# Substitutions in a minibinder against a Streptomyces DUF3846 protein

The target was a DUF3846 domain-containing protein from Streptomyces.

Target sequence: MSARFALVIHSTRSFEVIEFAGHSSASLSALYDKVDSPNITVVDLSPELSVWLDEDGYGDHNAPATAVRTAIAAASGDPDEDQGQDHYGTAVFTGIDSQDDTSGLTLDTCHALLKLAGIDVPPIPGARIR

Starting binder: SNYPEYIFRLTHDGEKHTLIIRYDEEEDELKVILIKEDGEEIELPEEEVEEIEEEAESPDEFYEKLLDYFFSQ

Structure prediction before any mutation:
């Protein structure tokens, strides 16, 4: 299973999936380009998932990306610690590998994130997504 | 509500392309379209989409087979 994608969620509820190999210079450039900011920051949502955002919170409130954070916080059993930080502007979701380095996501994970975001898409075909 | 399209951004041989996977509810089928950097649109024939759907064991494999179709010709 190849984890080579990142999920971009816009405040408008549109999304795009990009090829993302992790901690290369090309991957870092893609993060800056998609967040569309000279200053980006990362928030670790779980031991295996991060989101990249404009450092200063410029841009429109991103309800779908915030719903992902809220859902993950609720599942972790720590509801009060992260609830005050809504996401603003374009959000880019990436993974965290076993060495705590930025990694890509699988498409199965991208699909799961879209469902948590409240974006109702059909699964991409494969025997295991039926 | 209607399904949005899956939109993939990719680079092949230094050119940026967009791969679109759209579910056509009326025909109950997937449409796969590659939009090349220069704007050319190439739609995968329905029978090829169906063949790849049957072969792929995961969404990631489906994507890889699509790229093989478009770029390994």
């Amino acid at each position: 299973m190849s984890a080579r994608f990142a999920l971009v969620i816009h405040s408008t509820r549109s999304f795009e999936v990009i090829e993302f190999a992790g901690h290369s210079s090309a991957s870092l450039s893609a993060l800056y380009d998609k967040v569309d900011s000279p200053n980006i920051t990362v928030v670790d949502l779980s031991p295996e998932l991060s989101v990249w955002l404009d450092e200063d919170g410029y841009g429109d409130h991103n309800a779908p990306a915030t719903a992902v954070r809220t859902a993950i916080a609720a599942a972790s059993g720590d509801p009060d610690e992260d609830q005050g930080q809504d996401h603003y502007g374009t959000a880019v979701f990436t993974g965290i590998d076993s060495q705590d380095d930025t990694s890509g996501l699988t498409l199965d994970t991208c699909h799961a994130l879209l469902k948590l975001a409240g974006i109702d898409v059909p699964p991409i075909p494969g025997a295991r997504i039926r | 509500s209607n399904y949005p399209e899956y939109i993939f951004r990719l680079t092949h041989d230094g050119e940026k392309h967009t791969l679109i996977i759209r579910y056509d509810e009326e025909e109950d089928e997937l449409k796969v379209i590659l939009i090349k950097e220069d704007g050319e649109e190439i739609e995968l024939p329905e029978e090829e989409v169906e063949e790849i759907e049957e072969e792929a064991e995961s969404p990631d494999e489906f994507y890889e087979k699509l790229l093989d179709y478009f770029f390994s010709q």

All structures and outcomes were computed predictions, not experimental measurements.

## 1. Y3S+Y6L+Y63E

Against the target, Y3S+Y6L+Y63E was a predicted regression from the baseline, the starting binder. S3 lost the tyrosine's contacts with target D120, V121 and P122. L6 retained only target F15 and P122, giving up several hydrophobic neighbours and a hydrogen bond to H111. E63 hydrogen-bonded to that histidine but left target F5 and E19. Losing aromatic surface probably hurt, though no single substitution could be blamed.

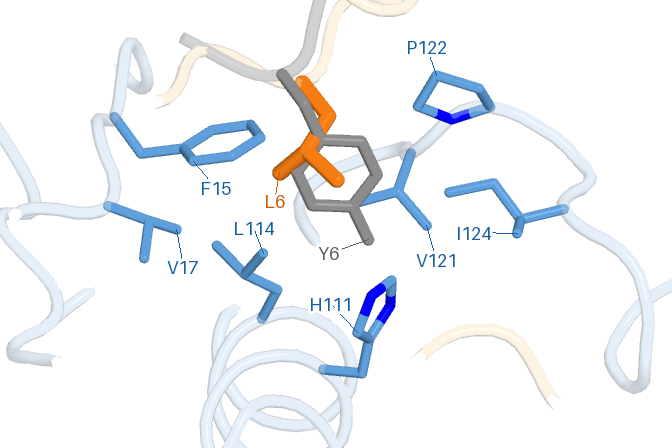
Y6L near target F15, H111, L114 and P122, with the old side chain gray, the new one orange and target residues blue. Here and below, any dashes link polar atoms that lie close in one sampled model; the discussion ignores those that don't recur across predictions.

## 2. N2L+P4K+E64F

The prediction for N2L+P4K+E64F was a setback. The binder docked differently: F64 traded a salt bridge with target R4 for the patch around V17, L107 and L114, while binder position 4 moved from target F15 to P125. L2 made no lasting contact. The new hydrophobic contacts apparently did not compensate for the rearrangement.

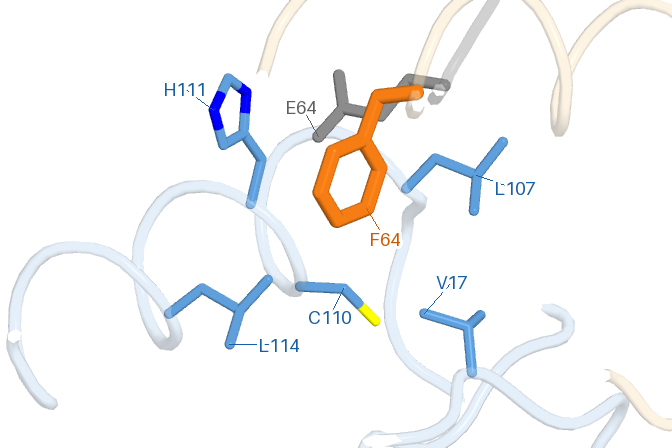
E64F near target V17, L107 and L114, with the old binder overlaid on the new pose.

## 3. F8E

Carrying F8E, the binder was predicted to attach far less firmly. F8 had rested against target F5, V17 and L107, and the mutant could not be placed reliably. Burying a carboxylate among such nonpolar side chains is costly, which likely explained the loss.

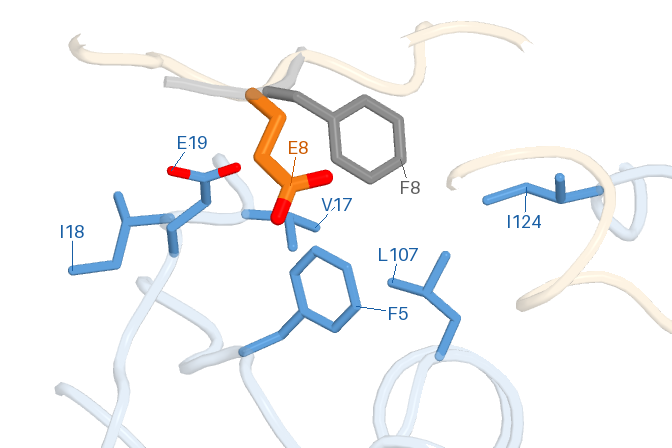
F8E overlaid on the earlier pose, near target F5, V17 and L107.

## 4. Y6L+A56Q+Y63Q

Y6L+A56Q+Y63Q marked a large computed regression from the baseline. No dependable docking arrangement emerged. Binder A56 had only grazed target G126, so the likelier causes were the loss of Y6 from the target's F15 and L114 patch and of Y63 from target F5 and E19.

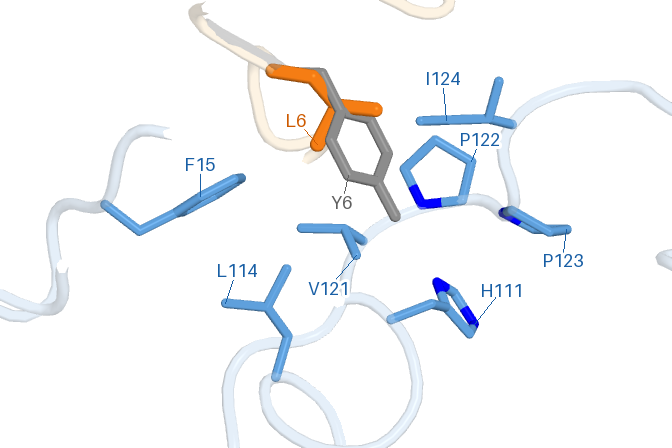
Y6L overlaid on the earlier pose, near target F15, H111, L114 and V121.

## 5. I7H+A56E+L67E

I7H+A56E+L67E amounted to a predicted setback. H7 kept the backbone hydrogen bond to target V17 but lost contact with E16, and E56 merely brushed target P125. E67 gained a salt bridge to target R4 while lying near the target's negative E19, so repulsion may have offset the attraction.

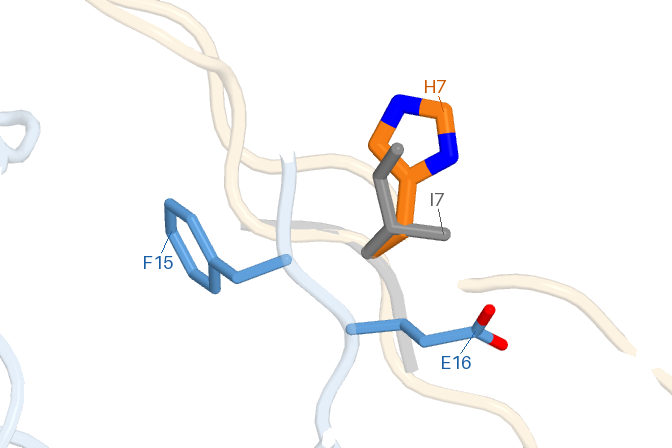
I7H beside target F15 and E16.

## 6. F62L

With F62L, the binder was expected to attach about as firmly as before. Leucine maintained the contact with target P125, suggesting that a ring was unnecessary here. The salt bridge from binder E64 to target R4 vanished at little apparent cost. The substitution was not kept.

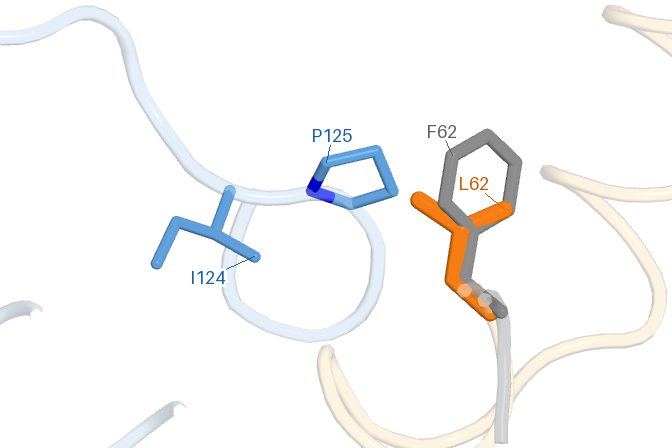
F62L beside target I124 and P125.

## 7. Y3K+R9W+Y63S

Y3K+R9W+Y63S was modelled as a severe regression from the baseline. R9 had formed a salt bridge with target E16 and lain against I18, while the tyrosines had met the target's D120–P122 loop and its F5 and E19. The mutant's placement was too uncertain to reveal new contacts, and the effects could not be separated.

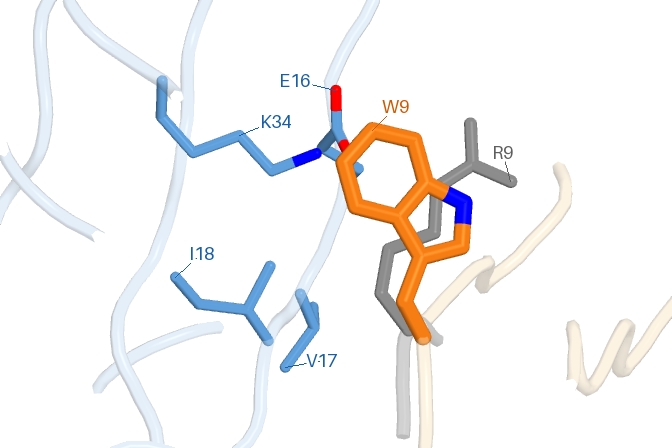
R9W overlaid on the earlier pose, near target E16, I18 and K34.

## 8. F62V

For F62V, the computed result was a setback. Valine still touched target P125, and binder D60 gained a hydrogen bond to the backbone of target D108, so the contacts did not explain the decline. Since leucine was tolerated, valine may have been too short, or its beta-branching ill suited to the binder's second helix.

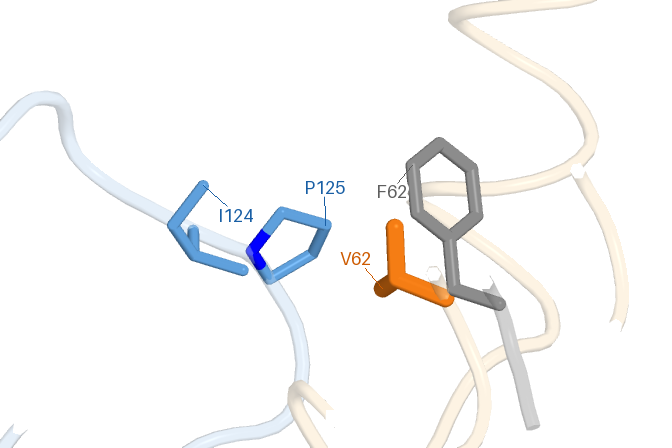
F62V beside target I124 and P125.

## 9. Y63A

Carrying Y63A, the binder was predicted to hold less firmly. Alanine lost the contact with target F5 and the hydrogen bond to E19, only skimming L107 and I124. The binder shifted, bringing its T11 onto the target strand and drawing its Y6 off target F15. Y63 therefore seemed to help set the binder's orientation.

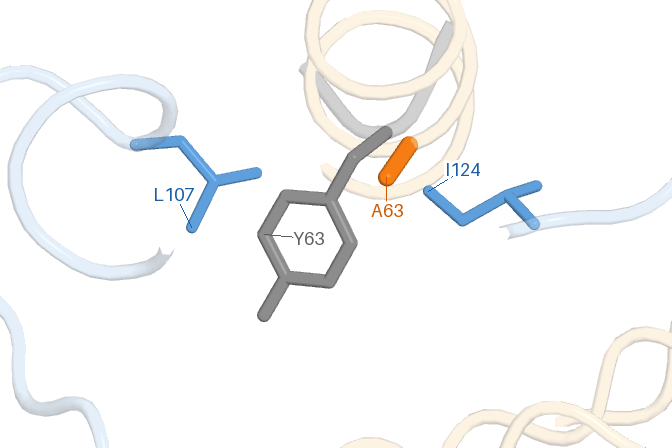
Y63A near target L107 and I124, with the old binder overlaid on the new pose.

## 10. L30W

Against the target, L30W was a large predicted improvement on the baseline. From the binder's third strand, leucine had reached only target P125, whereas tryptophan spanned P122, P123, I124 and P125. Proline rings stack well on aromatic faces, which probably made the broad indole a good match. Binder S58 also gained a backbone hydrogen bond with target G126. This mutant became the baseline.

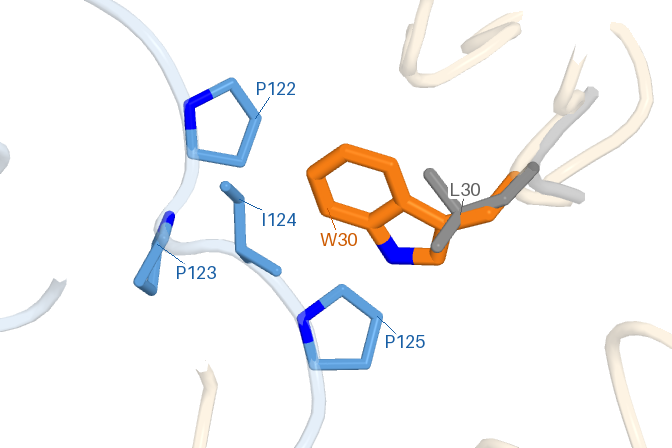
L30W alongside target P122, P123, I124 and P125.

## 11. Y6W+I7V+E54S

The prediction for Y6W+I7V+E54S was an improvement. W6, on the first strand, kept the tyrosine's contacts, including a hydrogen bond to the backbone of target P122, and added target V17, C110, H111 and L114. V7 behaved like isoleucine, and position 54 stayed off the interface. Fuller packing by W6 was the likeliest cause, though it was never tested alone. All three substitutions entered the baseline.

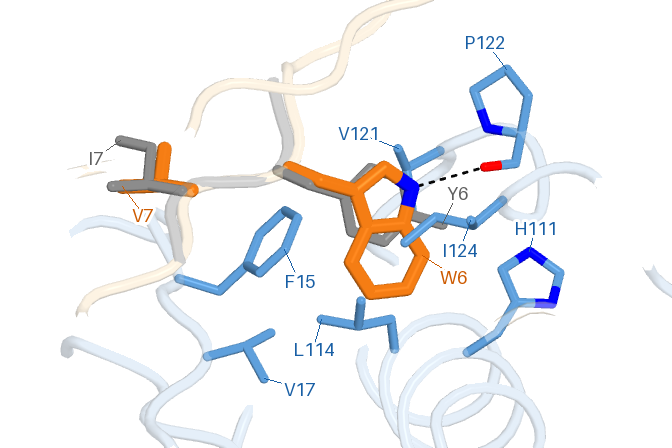
Y6W+I7V near target F15, V17, H111 and L114.

## 12. K65L

With K65L, the binder was expected to attach with roughly equal firmness. Neither side chain at this second-helix position engaged the target steadily, and the baseline stood.

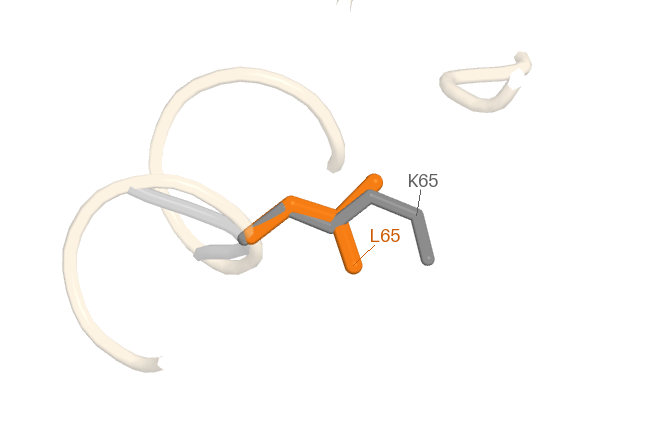
K65L, with no target residue close enough to draw.

## 13. V49F

V49F brought essentially no computed change from the baseline and was not kept. Unlike valine, F49 reached target P125 from the first helix. Target I124, however, lost binder W30 as it gained binder I21, so the packing may simply have been redistributed.

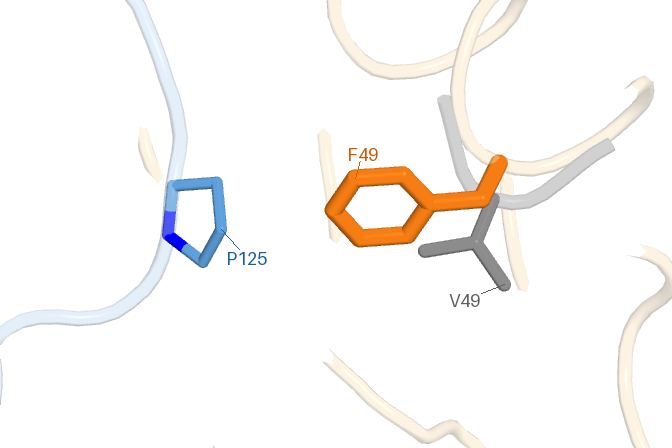
V49F beside target P125.

## 14. R9K+Y23E+F62Y

R9K+Y23E+F62Y came out as a predicted setback. K9 preserved the positive charge but lost the salt bridge to target E16 and the contact with I18, suggesting that arginine's reach and shape mattered. E23 and Y62 kept their predecessors' partners, though added polarity beside target P122, I124 and P125 may also have hurt.

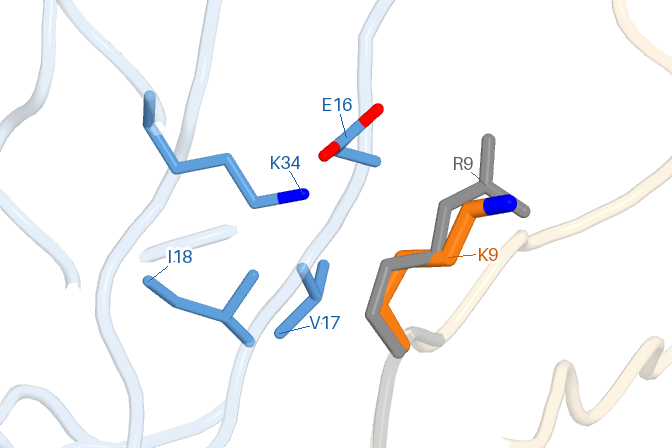
R9K near target E16, V17, I18 and K34.

## 15. P4L

Carrying P4L, the binder was predicted to hold about as firmly as the baseline, which stayed in place. Leucine left target D120 and only grazed V121 and P122, while binder Y3 lost its contacts too. This binder loop apparently contributed little.

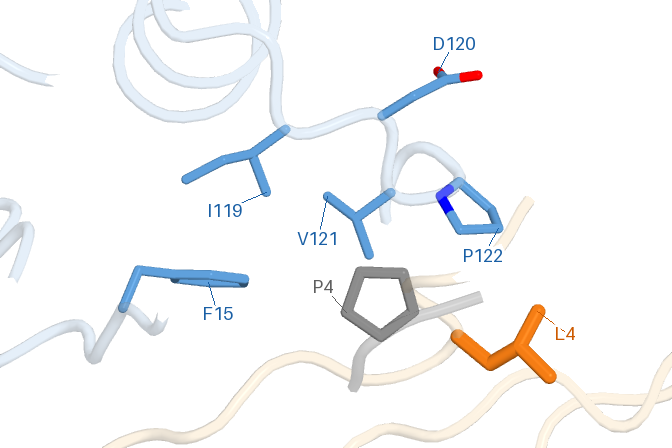
P4L near target D120, V121 and P122.

## 16. Y3V+V7Q+A56L

Y3V+V7Q+A56L was a modelled regression from the baseline. V3 let go of target D120 and P122, and Q7 lost target E16 while keeping its backbone bond to V17. L56 gained contact with target P125 and G126. Because Y3's contacts had seemed dispensable in the P4L mutant, losing the strand-favoring valine at position 7 was a plausible, unproven cause.

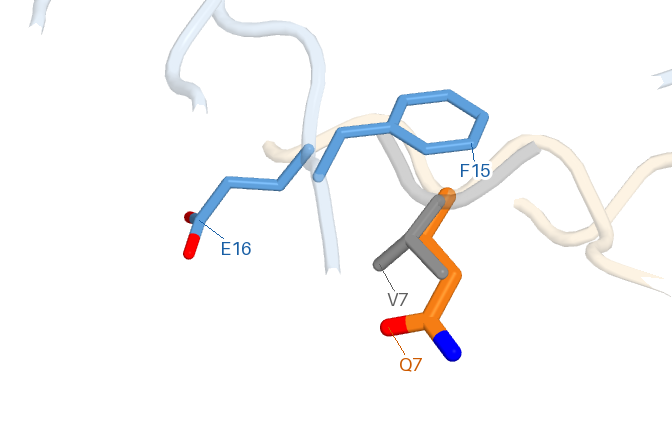
V7Q beside target F15 and E16.

## 17. F8G+E57L+L67I

For F8G+E57L+L67I, the computed result was a major setback. Glycine left only a faint contact with target V17, where F8 had also met target F5, L107 and I124. Binder positions 57 and 67 were marginal before and after. Together with F8E, this pointed to the missing ring as the main cause.

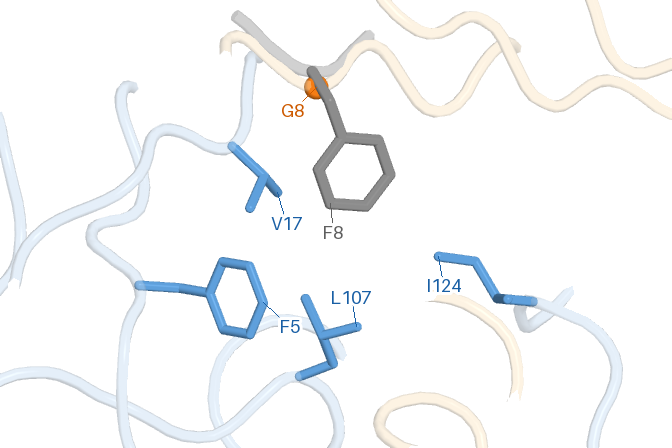
F8G near target F5, V17, L107 and I124.

## 18. R9M+W30Y+P59L

With R9M+W30Y+P59L, the binder was expected to attach far less firmly. Uncharged M9 lost the salt bridge to target E16. Y30 hydrogen-bonded to the backbone of target P123 but lay against only P125. L59 kept target L107 and gained P125, losing D108, I124 and A127. Several anchors seemed to weaken together, and their shares remained unknown.

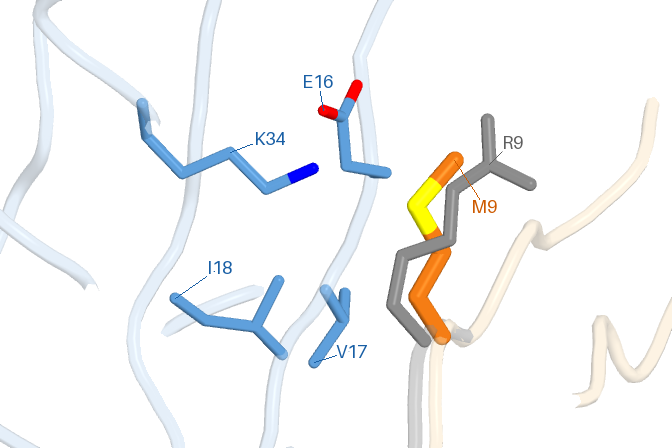
R9M near target E16, V17, I18 and K34.

## The final design

The best design was mutant 11, carrying Y6W+I7V+L30W+E54S relative to the start. It was predicted to be far better than the starting binder, with a confidently modelled interface.

Final sequence: SNYPEWVFRLTHDGEKHTLIIRYDEEEDEWKVILIKEDGEEIELPEEEVEEIESEAESPDEFYEKLLDYFFSQ

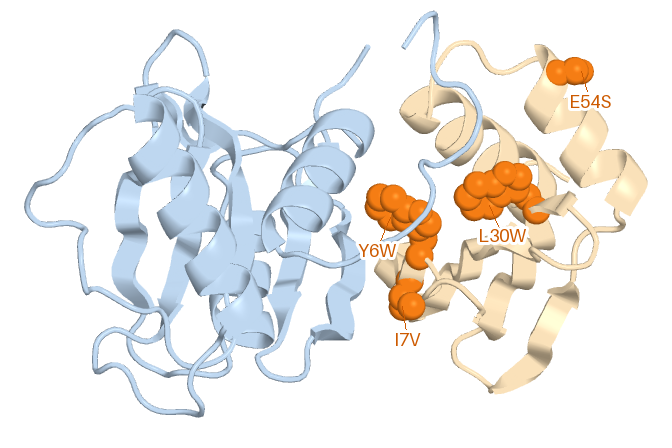
The final complex, with the target pale blue, the binder pale orange and the side chains of Y6W+I7V+L30W+E54S as orange spheres.

## What this target wanted from a binder

The predictions favored a binder strand paired with the target backbone at V17 and flanked by aromatic side chains. Binder F8 covered target F5, V17 and L107, while W6 filled the patch around target F15 and L114. The clearest gain came from binder W30 lying along the target's proline-rich P122–P125 loop. On the second helix, Y63 offered a ring to target F5 and a hydrogen bond to E19, and position 62 accepted phenylalanine or leucine.

Combined mutants suggested, less directly, keeping isoleucine or valine at binder position 7, arginine at 9 opposite target E16, and proline at 59 against target L107.

The predictions argued against putting an acidic residue at binder position 8, stripping the rings from positions 8 or 63, and shortening position 62 to valine. Extra hydrophobic bulk at peripheral binder positions 4, 49 and 65 brought no predicted benefit.